The nanobody studied here covers a patch on the CRAL-TRIO domain of mouse SEC14-like protein 4, where exposed helices lie beside a short strand. The surface mixes hydrophobic side chains with lysines and accessible backbone groups.

Target sequence: APEVIQLYDSGGLSGYDYEGCPVWFDIIGTMDPKGLFMSASKQDMIRKRIKVCEMLLHECELQSQKLGRKIERMVMVFDMEGLSLRHLWKPAVEVYQQFFAILEANYPETVKNLIIIRAPKLFPVAFNLVKSFMGEETQKKIVILGGNWKQELVKFVSPDQLPVEFGGTMTDPD

Starting nanobody: EVQLVESGGGVVQPGGSLRLSCAASGFTFRKYFSYWYRQAAGIERELIASIDPDDEPEYVDSVKGRFTISRDNSENTMYLQMNSLRAEDTGLYYCTATRVFYEGGKPELVDYWGQGTLVTVSS

Computed backbone of the complex, before any changes:
Amino acid sequence: APEVIQLYDSGGLSGYDYEGCPVWFDIIGTMDPKGLFMSASKQDMIRKRIKVCEMLLHECELQSQKLGRKIERMVMVFDMEGLSLRHLWKPAVEVYQQFFAILEANYPETVKNLIIIRAPKLFPVAFNLVKSFMGEETQKKIVILGGNWKQELVKFVSPDQLPVEFGGTMTDPD
Amino acid sequence: EVQLVESGGGVVQPGGSLRLSCAASGFTFRKYFSYWYRQAAGIERELIASIDPDDEPEYVDSVKGRFTISRDNSENTMYLQMNSLRAEDTGLYYCTATRVFYEGGKPELVDYWGQGTLVTVSS
């Protein structure tokens, strides 16, 4: 059902960073874990996330061809606004744990930056529940932006590659 | 009775240093996620740094390399060492602690806040 895949409908490819690496946005506050589990299995949710990873790696291949140099990594931006206790429901956490374990086993070294914006008080708790499933090199790629995150985000991604909602100049098409 | 009491705030010149303390009573920091938040005038409180139950710190990028969060579990006290201070670091700094526990897969929250200590970086 459409609501089953709402997590990935709330995210998308924004553009490319200054080096040409794909930039993905993921907006956590739009996810309703219990609603998703009423309509889909853990395996379905993990398959969807893996499919996004495969699509982004394909985008890296296209960028490599376009630019004439190797683009192998991606920038991921997680907007944590709206993270609440509902997202820490045990079955939802287990999906993220399994996903990171699969990512580390099958897609090593694909993350260039993992940028966290609008991190609420529950963010360190959520991170602690999943961090042991991330490799040490992936953890080193995590960048948490503070209250000036719009100004800091443009240091990673040119404004013309960011929606206006995130401090850029991209507007909806006509 | 649970209490978090911050101290160590004051006035300092740009480039200077301060060390904030947060003494806890009525609970032990050891099992809690502990945090420093700051609030500049007219702005919402923002996360600065956290330290998890295993004493692993995390920092927002704007303070990374300048600020160090730590705990002394024997003194039940958390610290924030602030170096290379800038005018934009001025604000009220809050100590806070959180624990999440599960009942039947459902998370429950315990959340404590201090009163804050004022840091002023004069230009």

Numbering runs sequentially along each chain and follows no antibody scheme. All structures are modelled, and every verdict on binding comes from a computed assessment of the interface, not from measurement.

At the start, binder Y35, Y37, T96, T98, D111 and W113 surround K121 in a target loop. CDR1 and CDR2 meet the target helix from P124 to K131, CDR3 reaches target L85 to K90, and the framework lies along target V143 to G147.

## A97E, G105L and L109I

Binder A97 grazes target K121, G105 shares a backbone hydrogen bond with target K90, and L109 rests on target L85. What happens when A97E, G105L and L109I arrive together?

The variant is predicted to destabilize the complex severely, so the starting design stays. No reliable binding arrangement emerges, leaving no contacts to show which mutation is responsible.

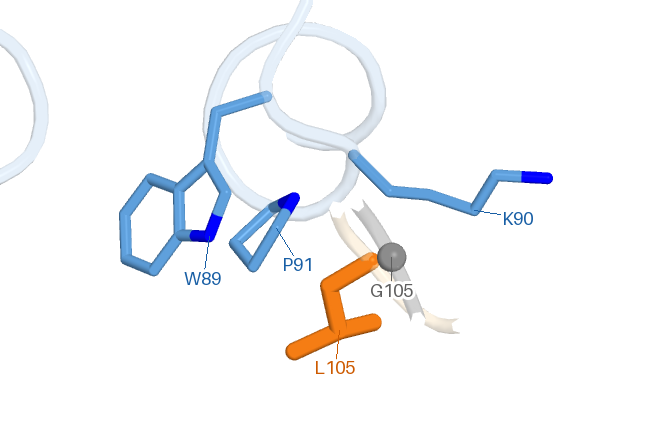
G105L is shown with target W89, K90 and P91, the old side chain in gray, the new in orange and the target residues in blue. Dashes in these pictures mark polar contacts in a single prediction; the text follows the consensus of the predictions, so the two can differ.

## Y102E

In CDR3, Y102 hydrogen-bonds to the backbone of target L88 and leans on target K90. How does Y102E, an acid in place of the ring, fare?

Predicted binding is about the same, and the mutation is not kept. The nanobody docks differently, with E102 just brushing target K121, so the tie says little about glutamate in the original site.

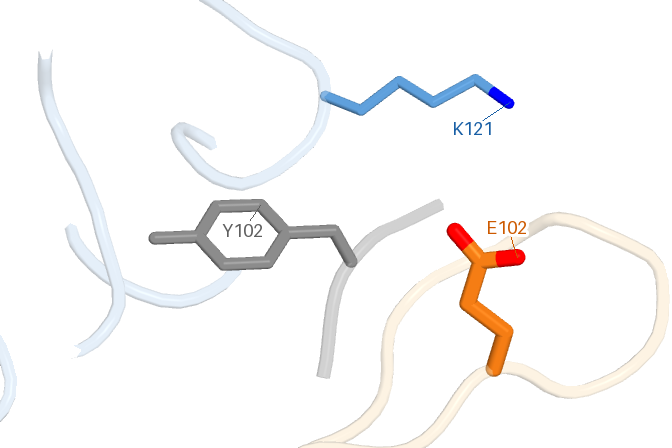
Y102E appears with target K121, the old binder laid onto the new pose.

## Y59D

Y59 in CDR2 makes only glancing contact with target I144. Does Y59D matter?

It makes no clear difference in silico and is set aside. D59 has no lasting target contact. Binder D54 gains a salt bridge to target K131, while binder Y37 and E46 lose hydrogen bonds and binder K106 nears the like-charged target K34. These shifts may cancel.

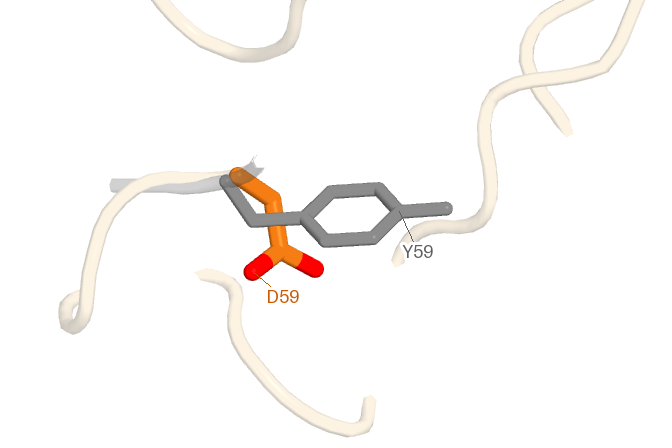
Y59D is shown with the old binder laid onto the new pose and no target residue close enough to draw.

## T98E

T98 in CDR3 hydrogen-bonds to target K121. What comes of placing a negative charge there with T98E?

The mutation is predicted to diminish binding sharply and is dropped. The model finds no dependable pose. Possibly a longer, charged side chain cannot fit around a lysine that is already enclosed and paired with binder D111.

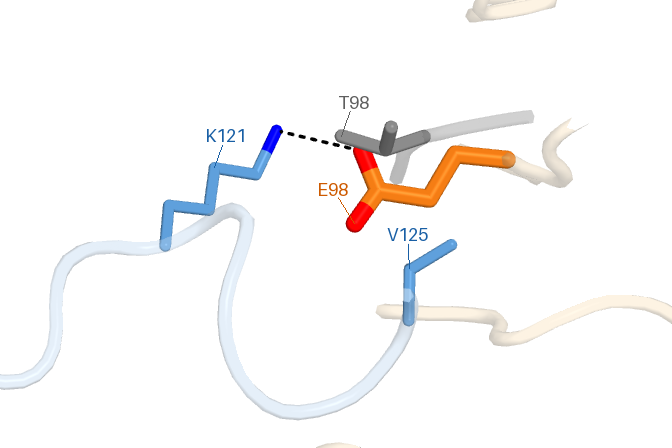
T98E is shown with target K121 and V125.

## Y102Q

Binder Y102 still touches target K90 and the backbone of target L88. What does Y102Q, polar but uncharged, do?

This variant underperforms the starting design in silico, and tyrosine stays. The nanobody adopts another pose, in which Q102 hydrogen-bonds to the backbone of target I142 and I144. Glutamate also changed the pose, at no clear cost, so losing the ring does not alone explain the decline.

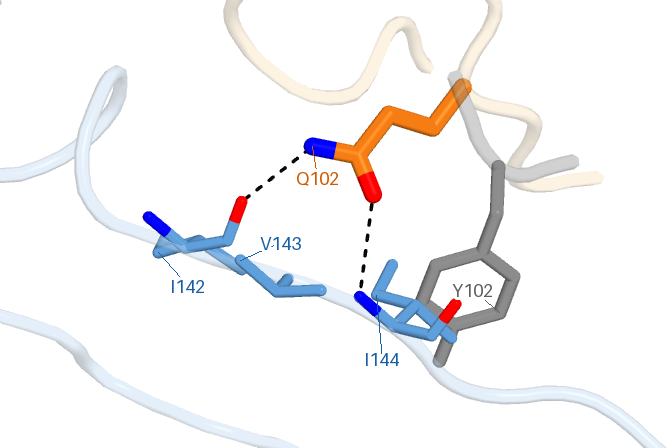
Y102Q appears with target I142, V143 and I144, the old binder laid onto the new pose.

## Y35A, Y102D and D111E

Binder Y35 contacts target K121 and P124, Y102 meets target L88 and K90, and D111 forms a salt bridge with target K121. How does the interface respond to Y35A, Y102D and D111E?

Together they are predicted to destabilize the complex greatly, and none is kept. The nanobody cannot be placed with confidence. Disturbing the lysine's surroundings and CDR3 at once may be too much, though the effects cannot be separated.

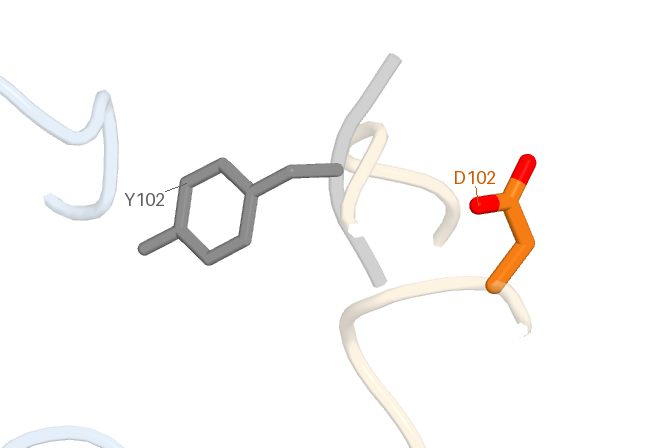
Y102D is shown with the old binder laid onto the new pose and no target residue within drawing range.

## G105D

Binder G105 holds target K90 through a backbone-to-backbone hydrogen bond. What if G105D gives it a side chain?

The mutation is predicted to boost binding, making this the best design so far. D105 keeps the backbone bond and also nestles against target K90 and P91. The added contact probably helps, and an acid may suit the nearby lysine even without a salt bridge.

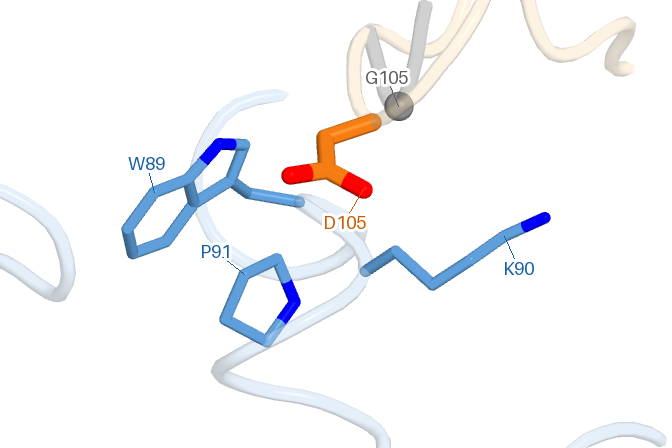
G105D is shown with target W89, K90 and P91.

## E108Y

E108 in CDR3 has no consistent partner on the target. What does an aromatic ring bring in E108Y?

The variant slightly underperforms the G105D design in silico and is left behind. Y108 only skims target L85, and framework contacts shift along the target strand. Nothing here clearly explains the small loss.

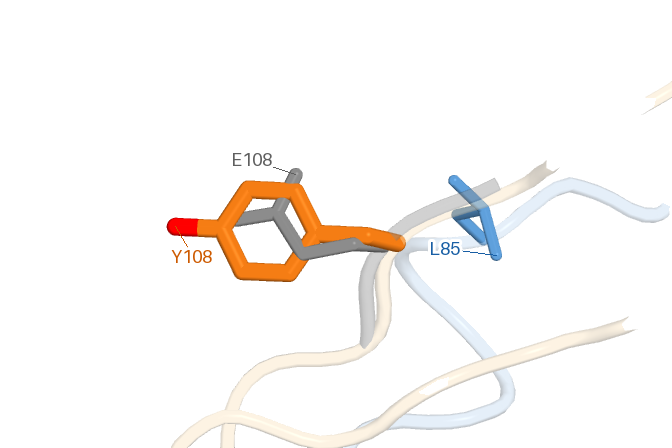
E108Y is shown with target L85.

## F33W

F33 in CDR1 lies against target P124, V125 and N128. How does this helix receive the larger ring of F33W?

Tryptophan is predicted to diminish binding and is not retained. It touches the same target residues, so the contacts offer no explanation. Its fused rings may simply fit the surface less well.

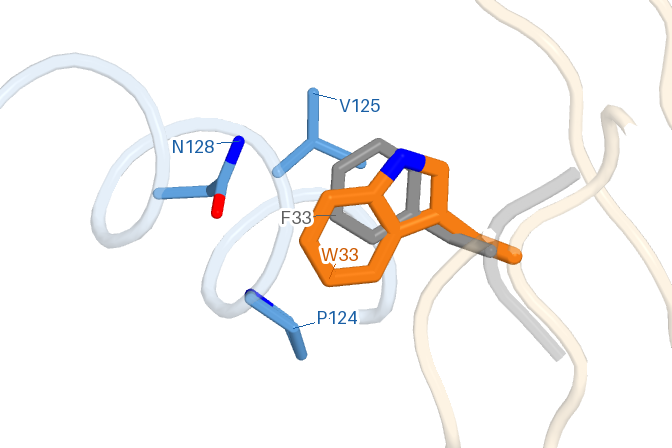
F33W is shown with target P124, V125 and N128.

## A97Y, V100F and D111F

Binder A97 brushes target K121, V100 sits on target L85 and V125, and D111 pairs with the charge of target K121. What follows from making all three aromatic with A97Y, V100F and D111F?

Computed binding hardly moves, so the G105D design stands. F100 reaches target L88, V125 and L129, F111 rests on target K121 without a salt bridge, and Y97 has no stable contact. Binder T96 also loses its hold on that lysine. Hydrophobic gains may offset polar losses.

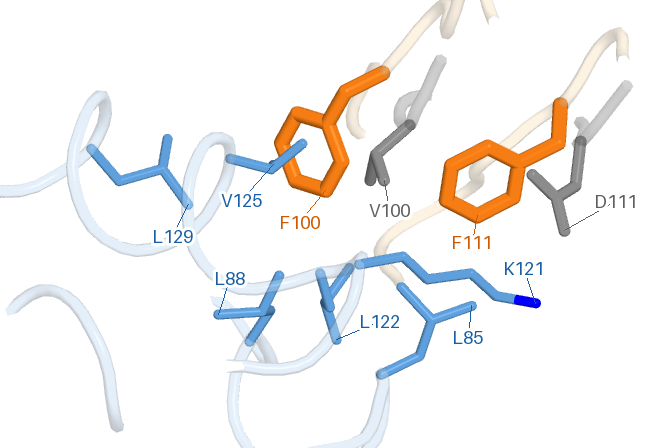
V100F and D111F are shown with target L85, L88, K121, L122, V125 and L129.

## T96W

Binder T96 both touches and hydrogen-bonds to target K121. What is the effect of T96W?

It is predicted to destabilize the complex, so threonine remains. W96 still contacts the lysine but loses the hydrogen bond, and binder D111 and W113 no longer press against it. The bulky ring probably disrupts this cluster more than new framework contacts can repay.

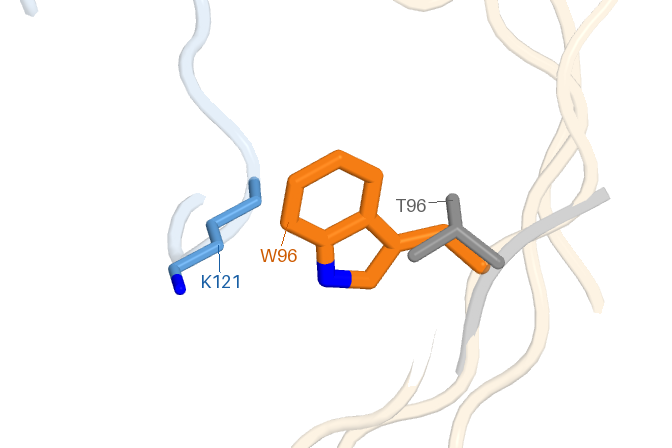
T96W is shown with target K121.

## F33Y, E58L and K106E

Binder F33 covers target P124, V125 and N128, E58 lies on target F127, and K106 has no regular contact. Where do F33Y, E58L and K106E lead?

This variant outperforms the G105D design in silico by a wide margin, and all three mutations join the best design so far. Y33 keeps the ring's contacts and adds a hydrogen bond to target N128. L58 spreads across hydrophobic target P124, F127 and I144, and E106 forms a salt bridge with target K34. Each plausibly matches its surroundings better, but none can be credited alone.

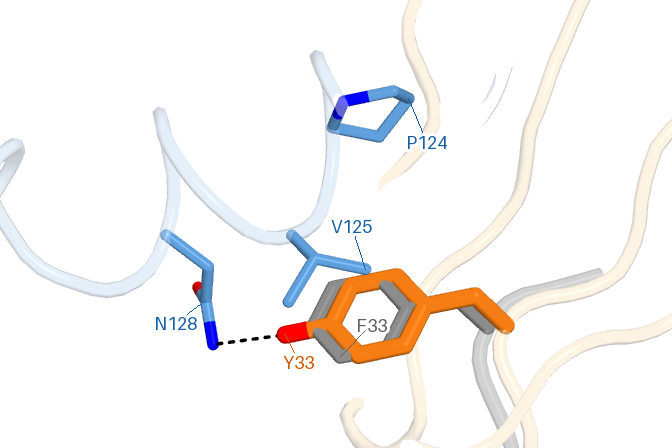
F33Y is shown with target P124, V125 and N128.

## D52Q, D55G and Y102W

Binder D52 has a salt bridge to target K131, D55 lacks a steady partner, and Y102 meets target L88 and K90. Do D52Q, D55G and Y102W shift the balance?

The prediction is essentially level, and they are not adopted. Q52 touches target N128 and hydrogen-bonds to target K131, whose salt bridge passes to binder D54. W102 preserves the tyrosine's contacts and adds target L129, while G55 stays unengaged. Binder L58 loses target I144, so the exchanges may roughly even out.

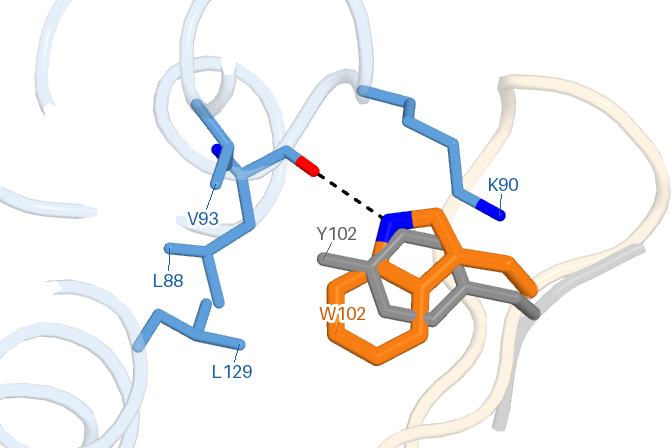
Y102W is shown with target L88, K90, V93 and L129.

## T98L

In the best design so far, binder T98 only grazes target K121 and V125. How does the hydrophobic mutation T98L compare?

Modelled binding is little changed, and threonine stays. L98 settles against target K121 and L122, but binder V100 leaves target L85. Since leucine is tolerated, glutamate's earlier penalty may owe more to charge than size, although the surrounding design differed.

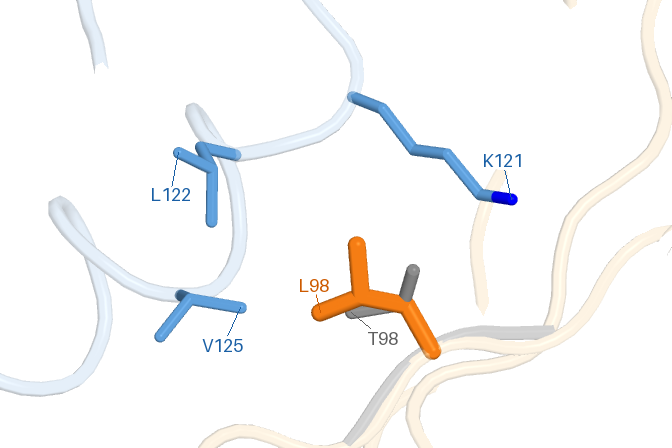
T98L is shown with target K121, L122 and V125.

## D105I

Binder D105 rests on target K90 and P91 and bonds to the lysine's backbone. What happens when D105I makes it hydrophobic?

The swap is predicted to diminish binding slightly, so aspartate is kept. I105 retains those contacts and adds target W89, while binder D52 loses its salt bridge amid other shifts. That loss, or the removal of an acid near target K90, may outweigh the extra packing.

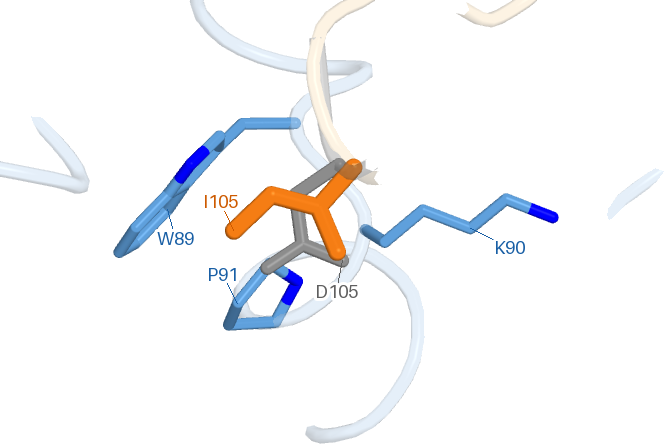
D105I is shown with target W89, K90 and P91.

## F101W

F101 sits in CDR3 without any persistent target contact. Does enlarging it with F101W alter anything?

The two designs are about even in silico, and the mutation is passed over. W101 finds no partner either, which probably explains the tie despite small adjustments elsewhere.

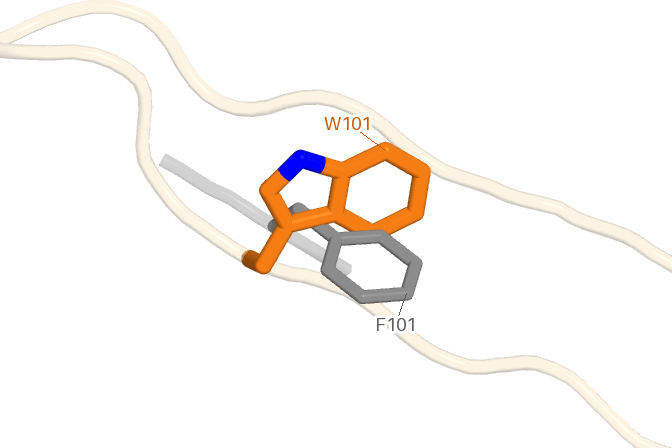
F101W is shown with no target residue near enough to draw.

## S34M, L58F and T98L

Binder S34 has no sustained contact, L58 covers target P124, F127 and I144, and T98 skims target K121 and V125. What do S34M, L58F and T98L do together?

They leave predicted stability much as it was, and none carries forward. M34 remains unengaged, F58 trades target F127 for F123, and L98 again meets target K121 and L122. Binder S50 and V100 lose packing, and binder D52 exchanges its salt bridge for a hydrogen bond. Contact seems merely redistributed.

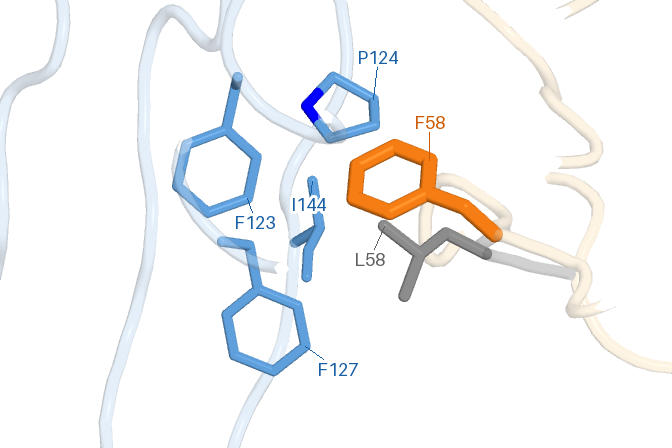
L58F is shown with target F123, P124, F127 and I144.

## D52N

D52 in CDR2 forms a salt bridge with target K131. What results from D52N, which keeps the shape but removes the charge?

The mutation is predicted to stabilize the complex slightly and is kept. N52 hydrogen-bonds to target N128, and binder E56 takes over the salt bridge with target K131. The small gain may come from engaging the target asparagine while the lysine still has a partner.

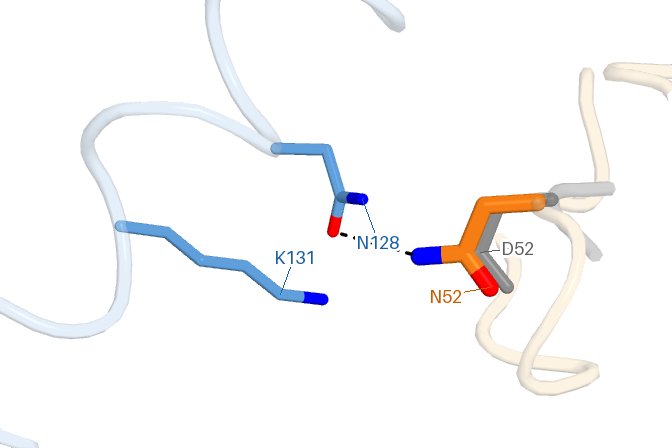
D52N is shown with target N128 and K131.

## The resulting design

The best design overall carries F33Y, D52N, E58L, G105D and K106E. It far outperforms the starting nanobody in silico, and its interface is predicted with confidence.

Final sequence: EVQLVESGGGVVQPGGSLRLSCAASGFTFRKYYSYWYRQAAGIERELIASINPDDEPLYVDSVKGRFTISRDNSENTMYLQMNSLRAEDTGLYYCTATRVFYEGDEPELVDYWGQGTLVTVSS

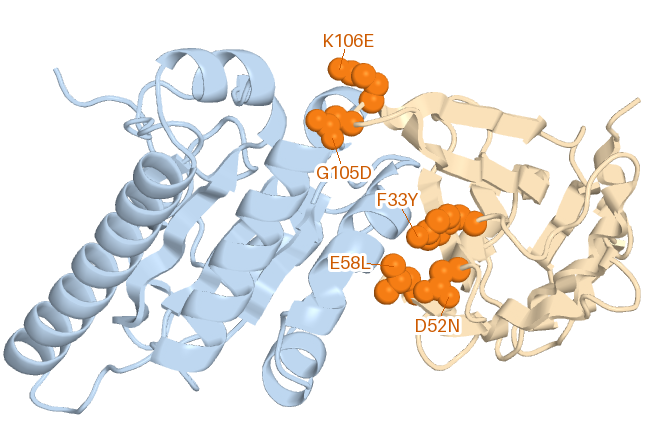
The whole final complex is shown with the target in pale blue, the binder in pale orange and the side chains that differ from the start as orange spheres.

Around target K121, the predictions favor keeping the enclosure of binder Y35, Y37, T96, D111 and W113, which combines aromatic walls, a small hydrogen-bonding residue and an acid. Tryptophan at binder position 96 and especially glutamate at 98 are disfavored, while leucine at 98 is tolerated. A nearby lysine is therefore not enough reason to add an acid.

Along the target helix from P124 to K131, the favored design has tyrosine at binder position 33, where tryptophan is best avoided, and a neutral amide at 52, with binder E56 supplying the charge. Hydrophobic binder L58 links this helix to the target strand, where binder D61 bonds to the backbone of target I144.

In CDR3, the predictions favor a short acid at 105 beside target K90 and P91, and an acid at 106 facing target K34, though the support for binder Y33, L58 and E106 is joint. Binder V100, P107 and L109 provide hydrophobic cover for target L85. An aromatic residue at binder position 102 preserves the modelled pose, whereas glutamate or glutamine changes it. Larger rings at binder positions with no steady contact, such as 101 and 108, bring no predicted benefit.